Editing a minibinder against a CE9 protein

The target was a CAZy family CE9 protein from Actinomycetes.

Target sequence: MSGYIDIHSHGGGGFTFGVSVEESIGAARAQHAHGTVAIIGSLVTSPVLTLEQQLGIMREAMAAEPLIVGAHLEDPFLAPERKGAHAPELLEVPSPARVDDLIAAGEGVLRQITIAPELPGALEAIATFRRRA

Starting binder: RRYLPIDDPDRPGSRSVMATAAEALRLLDENNIRLPPALARALRALAGAIVLVRVTRRRDRRGRPVVDVRVQAIIFFPQ

This is the structural model for those sequences.
Amino acid sequence: MSGYIDIHSHGGGGFTFGVSVEESIGAARAQHAHGTVAIIGSLVTSPVLTLEQQLGIMREAMAAEPLIVGAHLEDPFLAPERKGAHAPELLEVPSPARVDDLIAAGEGVLRQITIAPELPGALEAIATFRRRA
Amino acid sequence: RRYLPIDDPDRPGSRSVMATAAEALRLLDENNIRLPPALARALRALAGAIVLVRVTRRRDRRGRPVVDVRVQAIIFFPQ
Repeated sequence: MSGYIDIHSHGGGGFTFGVSVEESIGAARAQHAHGTVAIIGSLVTSPVLTLEQQLGIMREAMAAEPLIVGAHLEDPFLAPERKGAHAPELLEVPSPARVDDLIAAGEGVLRQITIAPELPGALEAIATFRRRA
Repeated sequence: RRYLPIDDPDRPGSRSVMATAAEALRLLDENNIRLPPALARALRALAGAIVLVRVTRRRDRRGRPVVDVRVQAIIFFPQ
């Protein structure tokens, strides 16, 4: 069967990835109805759930729903002048300790991370992520 | 190069492309888009890494055309 793989989706059908297992499965199934056969769910930091908690939720959802093939961390390493859906106080500068924490929390589920390369520490962080990929 | 759209409903008029950092530098140069020095240095250091480049064309308060560039490195974990 042919279809599309979506590597940047926050949700679908009124559901959001990373909020709960049920919502993550709902988001994946809504995307599947539009022809997507594999989904990497994009996560953003929030005041309610840490990225580590969201990665755990996505790991559990992935175990229950084969359409979900992993998670993408869209933040926390965004340039500070972006305001869209991201709360700027939750954005971070990458440190070695934070990079290690996210890699550990993402074991088995993290498939993609984006990072603004001009941030202090970003080139070292990118090198660490690439070694672990 | 395949374009993978990165939708941003809060930023109409922006165009995005996924490329290697080296290709992104070439494309920006060919379009006479000047980068902040820190970003240019980072892209040169990343050569073969995959980046998402977003170009936003707008006008400043005097009506002059301005180009804003945002770059994100994308790292894939195949497992």

All structures and outcomes below came from computed models of the complex, not from measurements.

The first variant, G48D, changed a binder loop glycine that had no steady contact with the target. The edit was predicted to be harmless but no improvement, so the starting design remained the parent. Asp48 formed a salt bridge with target Arg130, while binder Ala45 lost contact with target Leu123. The two effects may have offset each other.

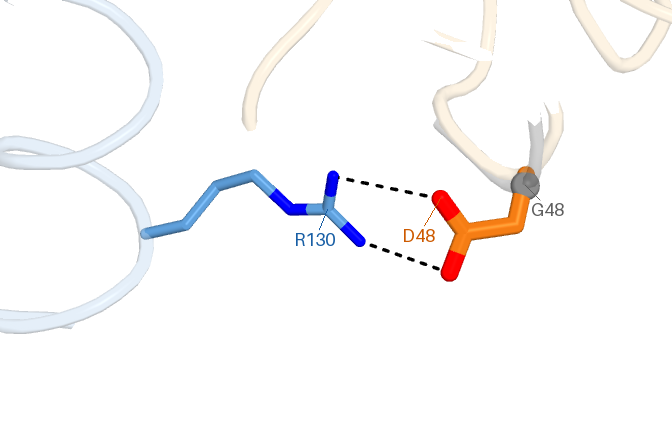
G48D is shown with target Arg130, with the old residue in gray, the new one in orange and the target in blue. Only one of the repeated predictions is pictured each time, with dashes for its possible hydrogen bonds; the text goes by what most predictions agree on, which may be fewer bonds.

A73G altered binder strand 4, where Ala73 made a backbone hydrogen bond with target Ile115 and rested against Ile126. The variant ranked lower and was dropped. The binder shifted, leaving Gly73 without that bond and only grazing target Gln112, Ile113 and Thr114. Glycine's flexibility probably loosened the pairing between binder and target strands.

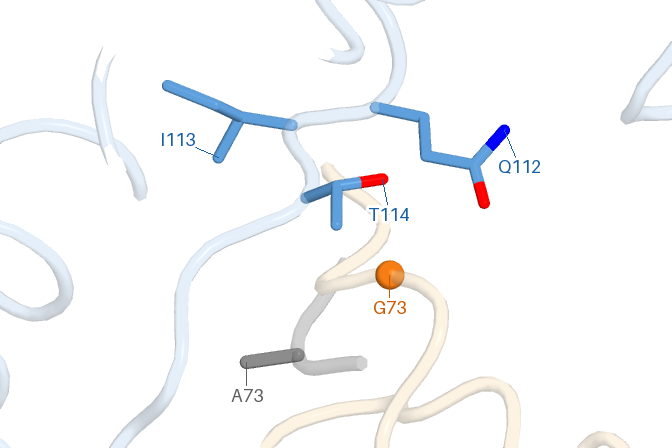
A73G appears with target Gln112, Ile113 and Thr114, with the old binder laid onto the new pose.

Q72R replaced the neighboring glutamine, which lay against target Thr114. This was a predicted gain, and the variant became the parent. Arg72 kept that contact, reached target Leu78 and formed salt bridges with Glu74 and Glu81. Binder Arg11 and Arg54 also paired with target Glu81. A long, positive side chain seemed to suit this acidic patch.

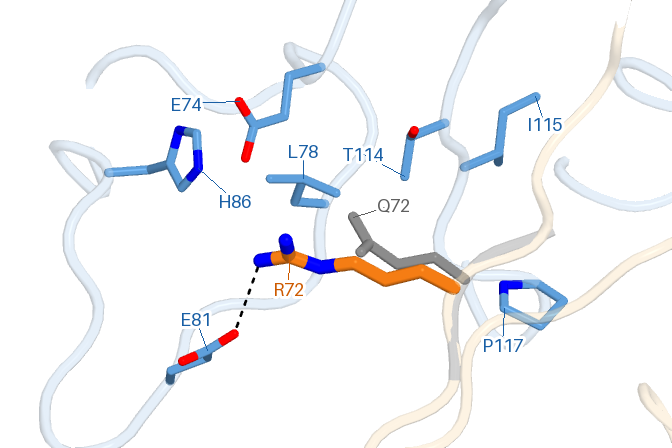
Q72R is shown among target Glu74, Leu78, Glu81 and Thr114.

L46N/A49G changed binder Leu46, which sat in helix 2 against target Pro117, Leu123 and Ile126, and binder Ala49, a loop residue that brushed target Arg130. The pair was predicted to destabilize the complex greatly and was discarded. The binder could no longer be placed reliably. A polar group on a hydrophobic patch, a looser loop or both could have been responsible.

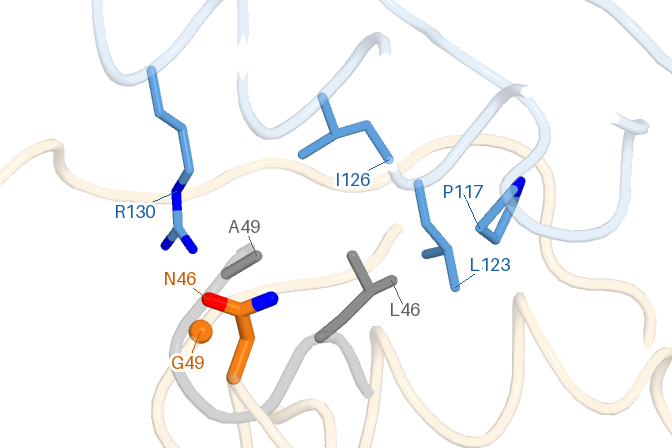
L46N/A49G is laid onto the parent's pose beside target Pro117, Leu123, Ile126 and Arg130.

R58E reversed a charge in binder strand 3, where Arg58 lay against target Arg82 despite their like charges. It ranked lower, and the parent stayed. Glu58 made no steady target contact, and binder Arg70 lost a salt bridge with target Glu81. Offering an opposite charge did not create a new pair, perhaps because glutamate was too short.

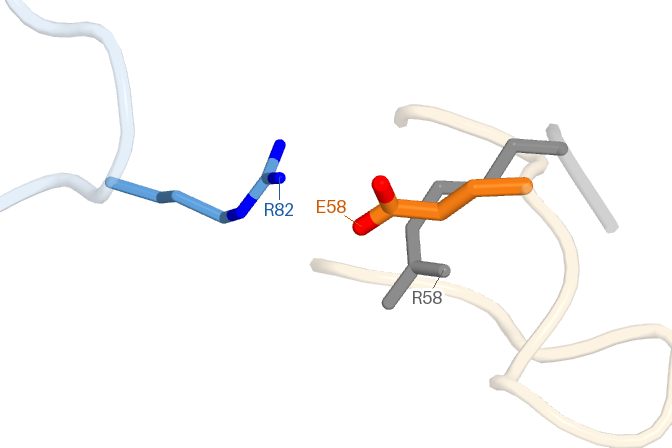
R58E is shown with target Arg82.

R58K exchanged the same arginine, beside target Arg82, for another positive residue. The result was a predicted loss, and the edit was left behind. Lys58 had no steady partner either, which suggested that arginine's shape mattered beyond its charge.

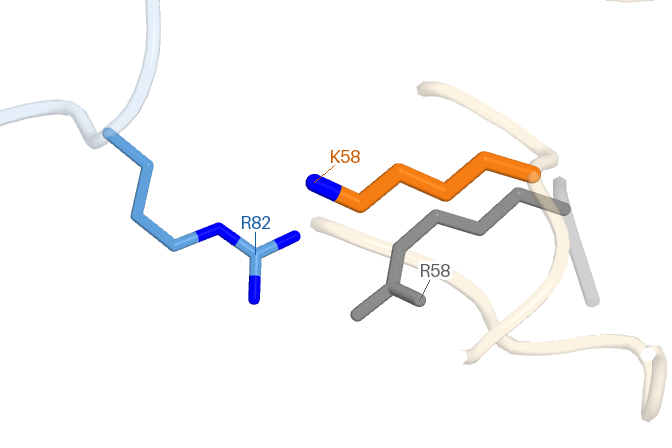
R58K is shown with target Arg82.

L46A shortened the helix 2 leucine that covered target Pro117, Leu123 and Ile126. The variant was expected to be a weaker binder, so leucine stayed. Ala46 scarcely reached target Leu123, and binder Arg11 and Arg54 lost their salt bridges with target Glu81. Alanine is nonpolar too, so the patch apparently needed bulk as well.

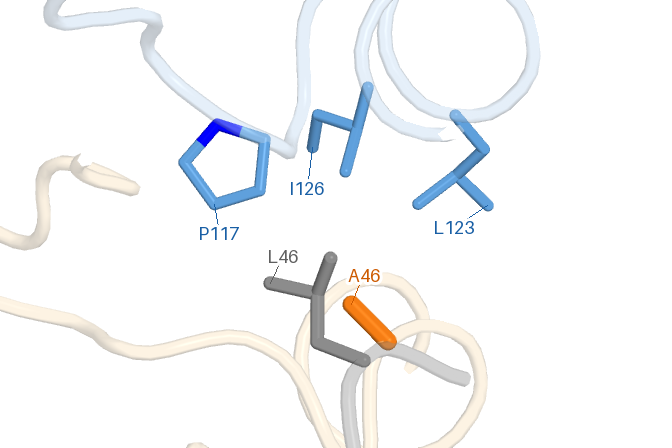
L46A appears with target Pro117, Leu123 and Ile126.

I75G removed a side chain from strand 4, where binder Ile75 touched target Ile113 and Ile126 and shared a backbone hydrogen bond with the former. It ranked far lower and was dropped. No dependable pose emerged. Glycine probably cost both hydrophobic packing and the strand-forming tendency of isoleucine.

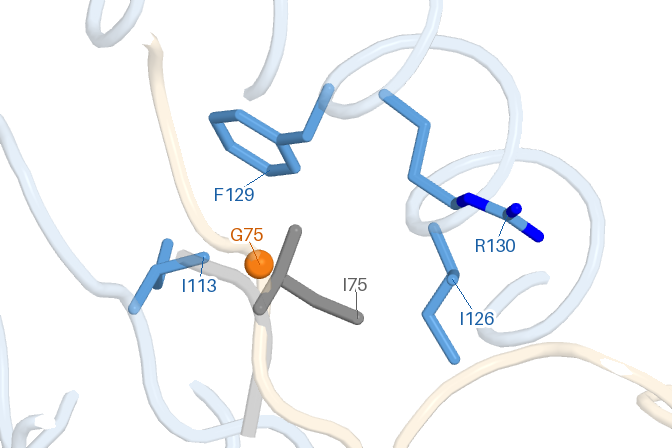
I75G is shown with target Ile113, Ile126, Phe129 and Arg130.

I74T introduced a hydroxyl into strand 4, where binder Ile74 met target Gln112. The edit was predicted to be harmful and was not kept. Thr74 still met Gln112, although binder Arg11 lost a hydrogen bond to the backbone of target Lys83. The local contacts did not explain the loss.

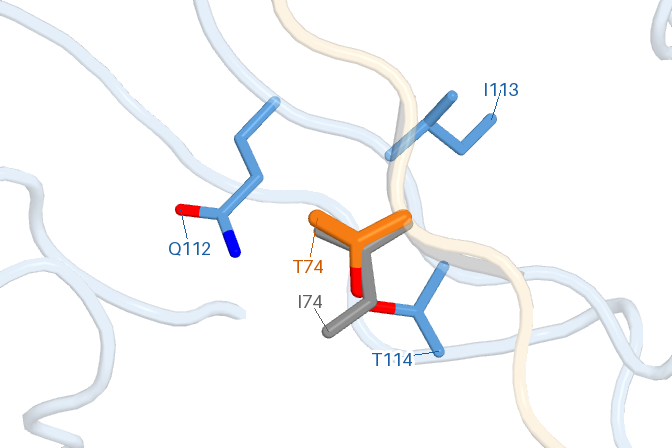
I74T appears with target Gln112, Ile113 and Thr114.

R58I put a hydrophobic residue in place of the strand 3 arginine that touched target Arg82. It ranked below the parent, which was retained. Ile58 preserved the contact, but binder Arg70 lost its salt bridge with target Glu81. Since glutamate, lysine and isoleucine all fell short, arginine may have helped to organize nearby polar contacts.

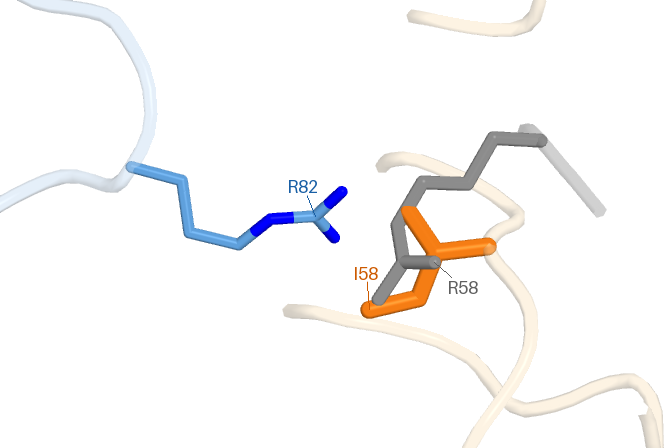
R58I is shown with target Arg82.

A38R/A73F enlarged two binder alanines: Ala38 in helix 2, which grazed target Glu118, and Ala73, whose backbone bonded to target Ile115. The ranking was about unchanged, and neither edit was carried forward. Arg38 hydrogen-bonded to the Glu118 backbone, while Phe73 kept the strand bond and touched target Pro117 and Ile126. Helix 2 traded some contacts for others, possibly cancelling any benefit.

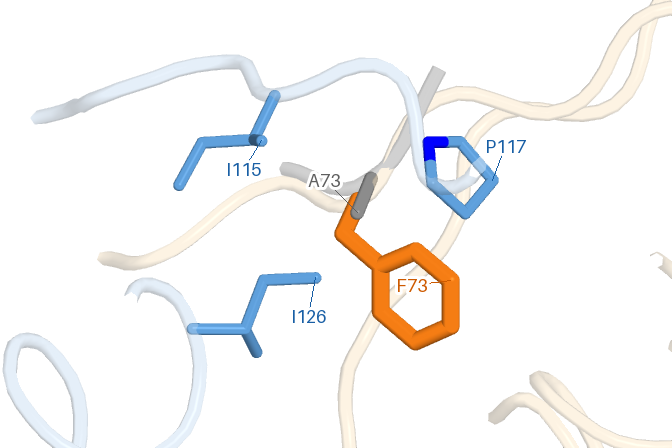
The A73F edit is shown with target Ile115, Pro117 and Ile126.

L39Y/R54E changed binder Leu39, in helix 2 against target Glu118, and binder Arg54, in strand 3 and salt-bridged to target Glu81. A large predicted loss ruled the pair out. Tyr39 gained a hydrogen bond to Glu118, but the binder shifted, Glu54 had no steady partner, and binder Arg11 also lost Glu81. Charge repulsion was a plausible cause, though neither edit was tested alone.

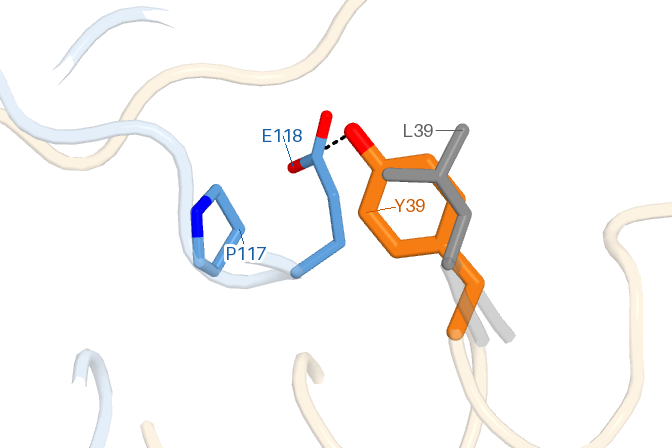
The L39Y edit appears with target Pro117 and Glu118.

V71P placed proline in strand 4, where binder Val71 leaned on target Pro117. It was predicted to be very harmful and was discarded. Pro71 still touched Pro117, and the loss of binder Ala45's contact with target Leu123 seemed too small an explanation. Proline lacks a backbone NH and may have strained the binder's own sheet.

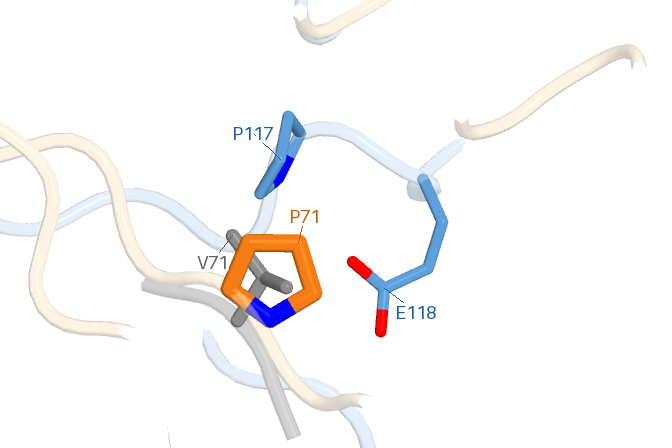
V71P is shown with target Pro117 and Glu118.

R70K replaced the strand 4 arginine that touched target Glu81 and formed a salt bridge with it. The variant ranked lower, so Arg70 stayed. Lys70 kept the contact but not the bridge, probably because lysine has less reach and a less versatile hydrogen-bonding tip.

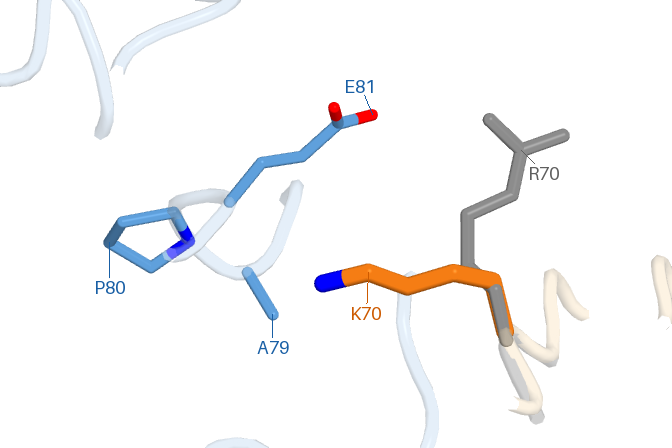
R70K appears with target Ala79, Pro80 and Glu81.

A73P put proline at the strand 4 position whose backbone bonded to target Ile115. The edit was predicted to destabilize the complex severely and was rejected. The model gave no trustworthy placement. With glycine unfavorable here and phenylalanine tolerated alongside A38R, a backbone suited to strand pairing seemed more important than side-chain size.

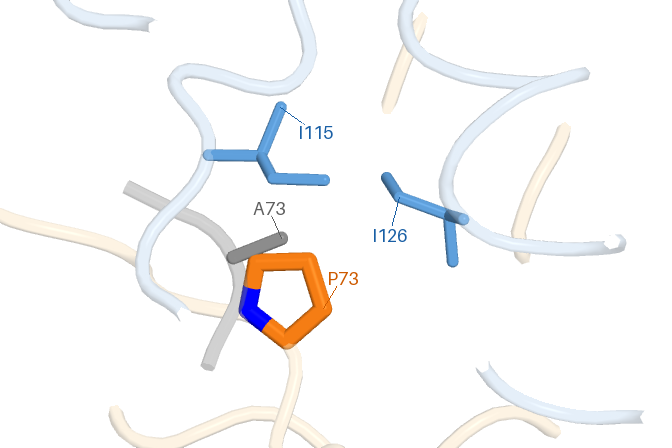
A73P is shown with target Ile115 and Ile126.

D68Q/R70K changed two strand 4 residues: Asp68, which skimmed target Arg82, and Arg70, the partner of target Glu81. Expected to be a weaker binder, the variant was set aside. Neither new residue held a steady target contact. R70K had already ranked lower alone and might account for the loss, leaving the effect of D68Q unclear.

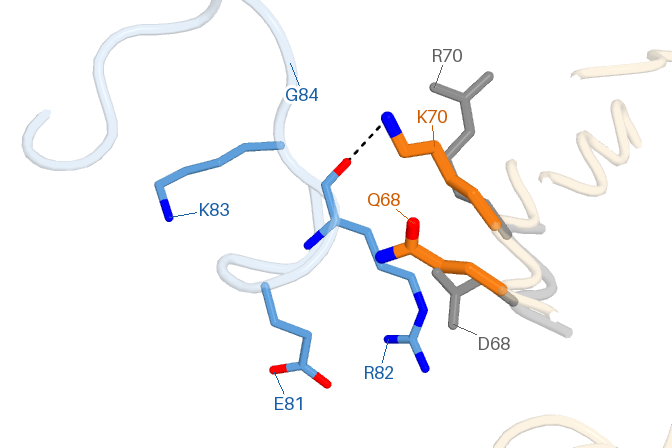
D68Q/R70K appears with target Glu81, Arg82, Lys83 and Gly84.

A49Q lengthened the binder loop alanine that brushed target Arg130. The edit was predicted to be helpful and joined Q72R in the parent. Gln49 only lightly touched target Ile126 and Arg130, while binder Arg11 lost its bonds to target Glu81 and Lys83. These contacts did not explain the gain, although glutamine could plausibly offer Arg130 a polar partner.

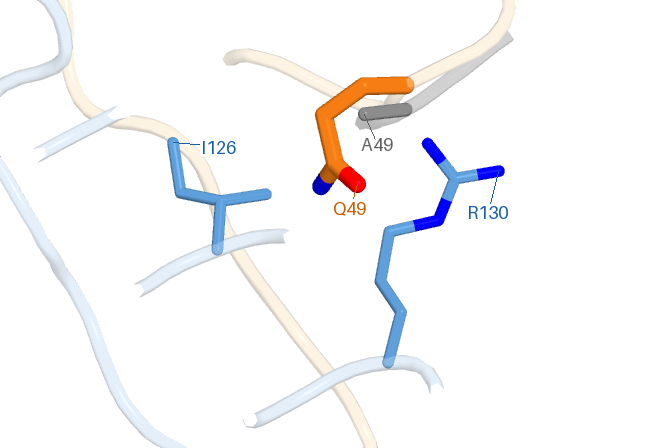
A49Q is shown with target Ile126 and Arg130.

P5V/I74V changed binder Pro5, in strand 1 with no steady target contact, and binder Ile74, against target Gln112. The variant ranked higher, and both edits were kept. Val5 likewise made no steady contact, while Val74 touched target Gln112 and Thr114. Binder Arg72 gave up its salt bridge with target Glu74 and gained one with Asp75. Valine favors strands, so either edit might have helped.

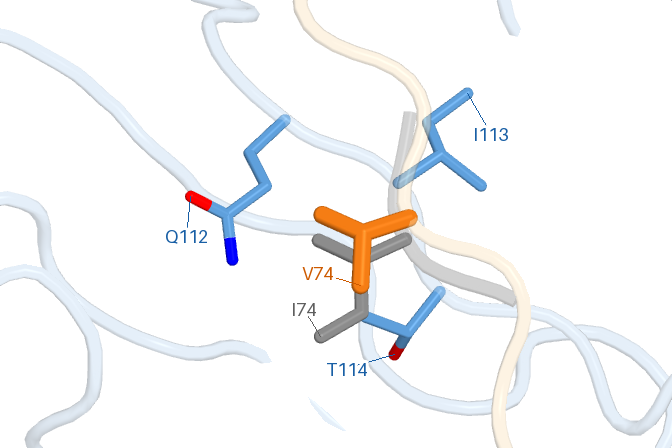
The I74V edit appears with target Gln112, Ile113 and Thr114.

The best design overall carried P5V/A49Q/Q72R/I74V. It ranked far higher than the start, and its interface was predicted with confidence.

Final binder: RRYLVIDDPDRPGSRSVMATAAEALRLLDENNIRLPPALARALRALAGQIVLVRVTRRRDRRGRPVVDVRVRAVIFFPQ

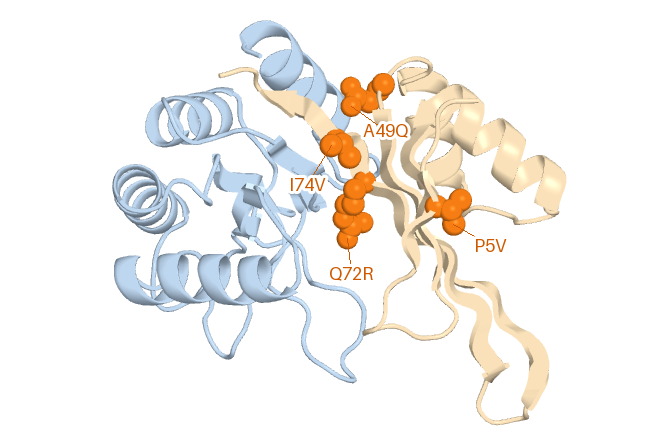
The whole final complex shows the target in pale blue, the binder in pale orange and the side chains that differ from the start as orange spheres.

Against this target, the predictions favored a binder strand paired with a target strand, with binder Ala73, Ile75 and Phe77 making backbone hydrogen bonds to target Ile115, Ile113 and Arg111, respectively. They also favored bulky hydrophobic side chains alongside that pairing. In the final model, binder Leu46 covered target Leu123 and Ile126, and binder Ile75 met target Ile126, Phe129 and Arg130. Binder Phe77 packed broadly nearby, although it was never edited. At binder position 74, a branched nonpolar residue fared better than threonine.

Around this core, the predictions favored arginine at binder position 72, facing the target's acidic Glu74, Asp75 and Glu81, and glutamine at position 49, which hydrogen-bonded to target Arg130 in the final model. Binder Arg58 and Arg70 outranked every replacement tried, even though neither was among the final steady contacts. The changes to avoid were glycine or proline in the pairing strand, a small side chain at binder position 46 and, less certainly, a polar residue there or an acidic one facing target Glu81.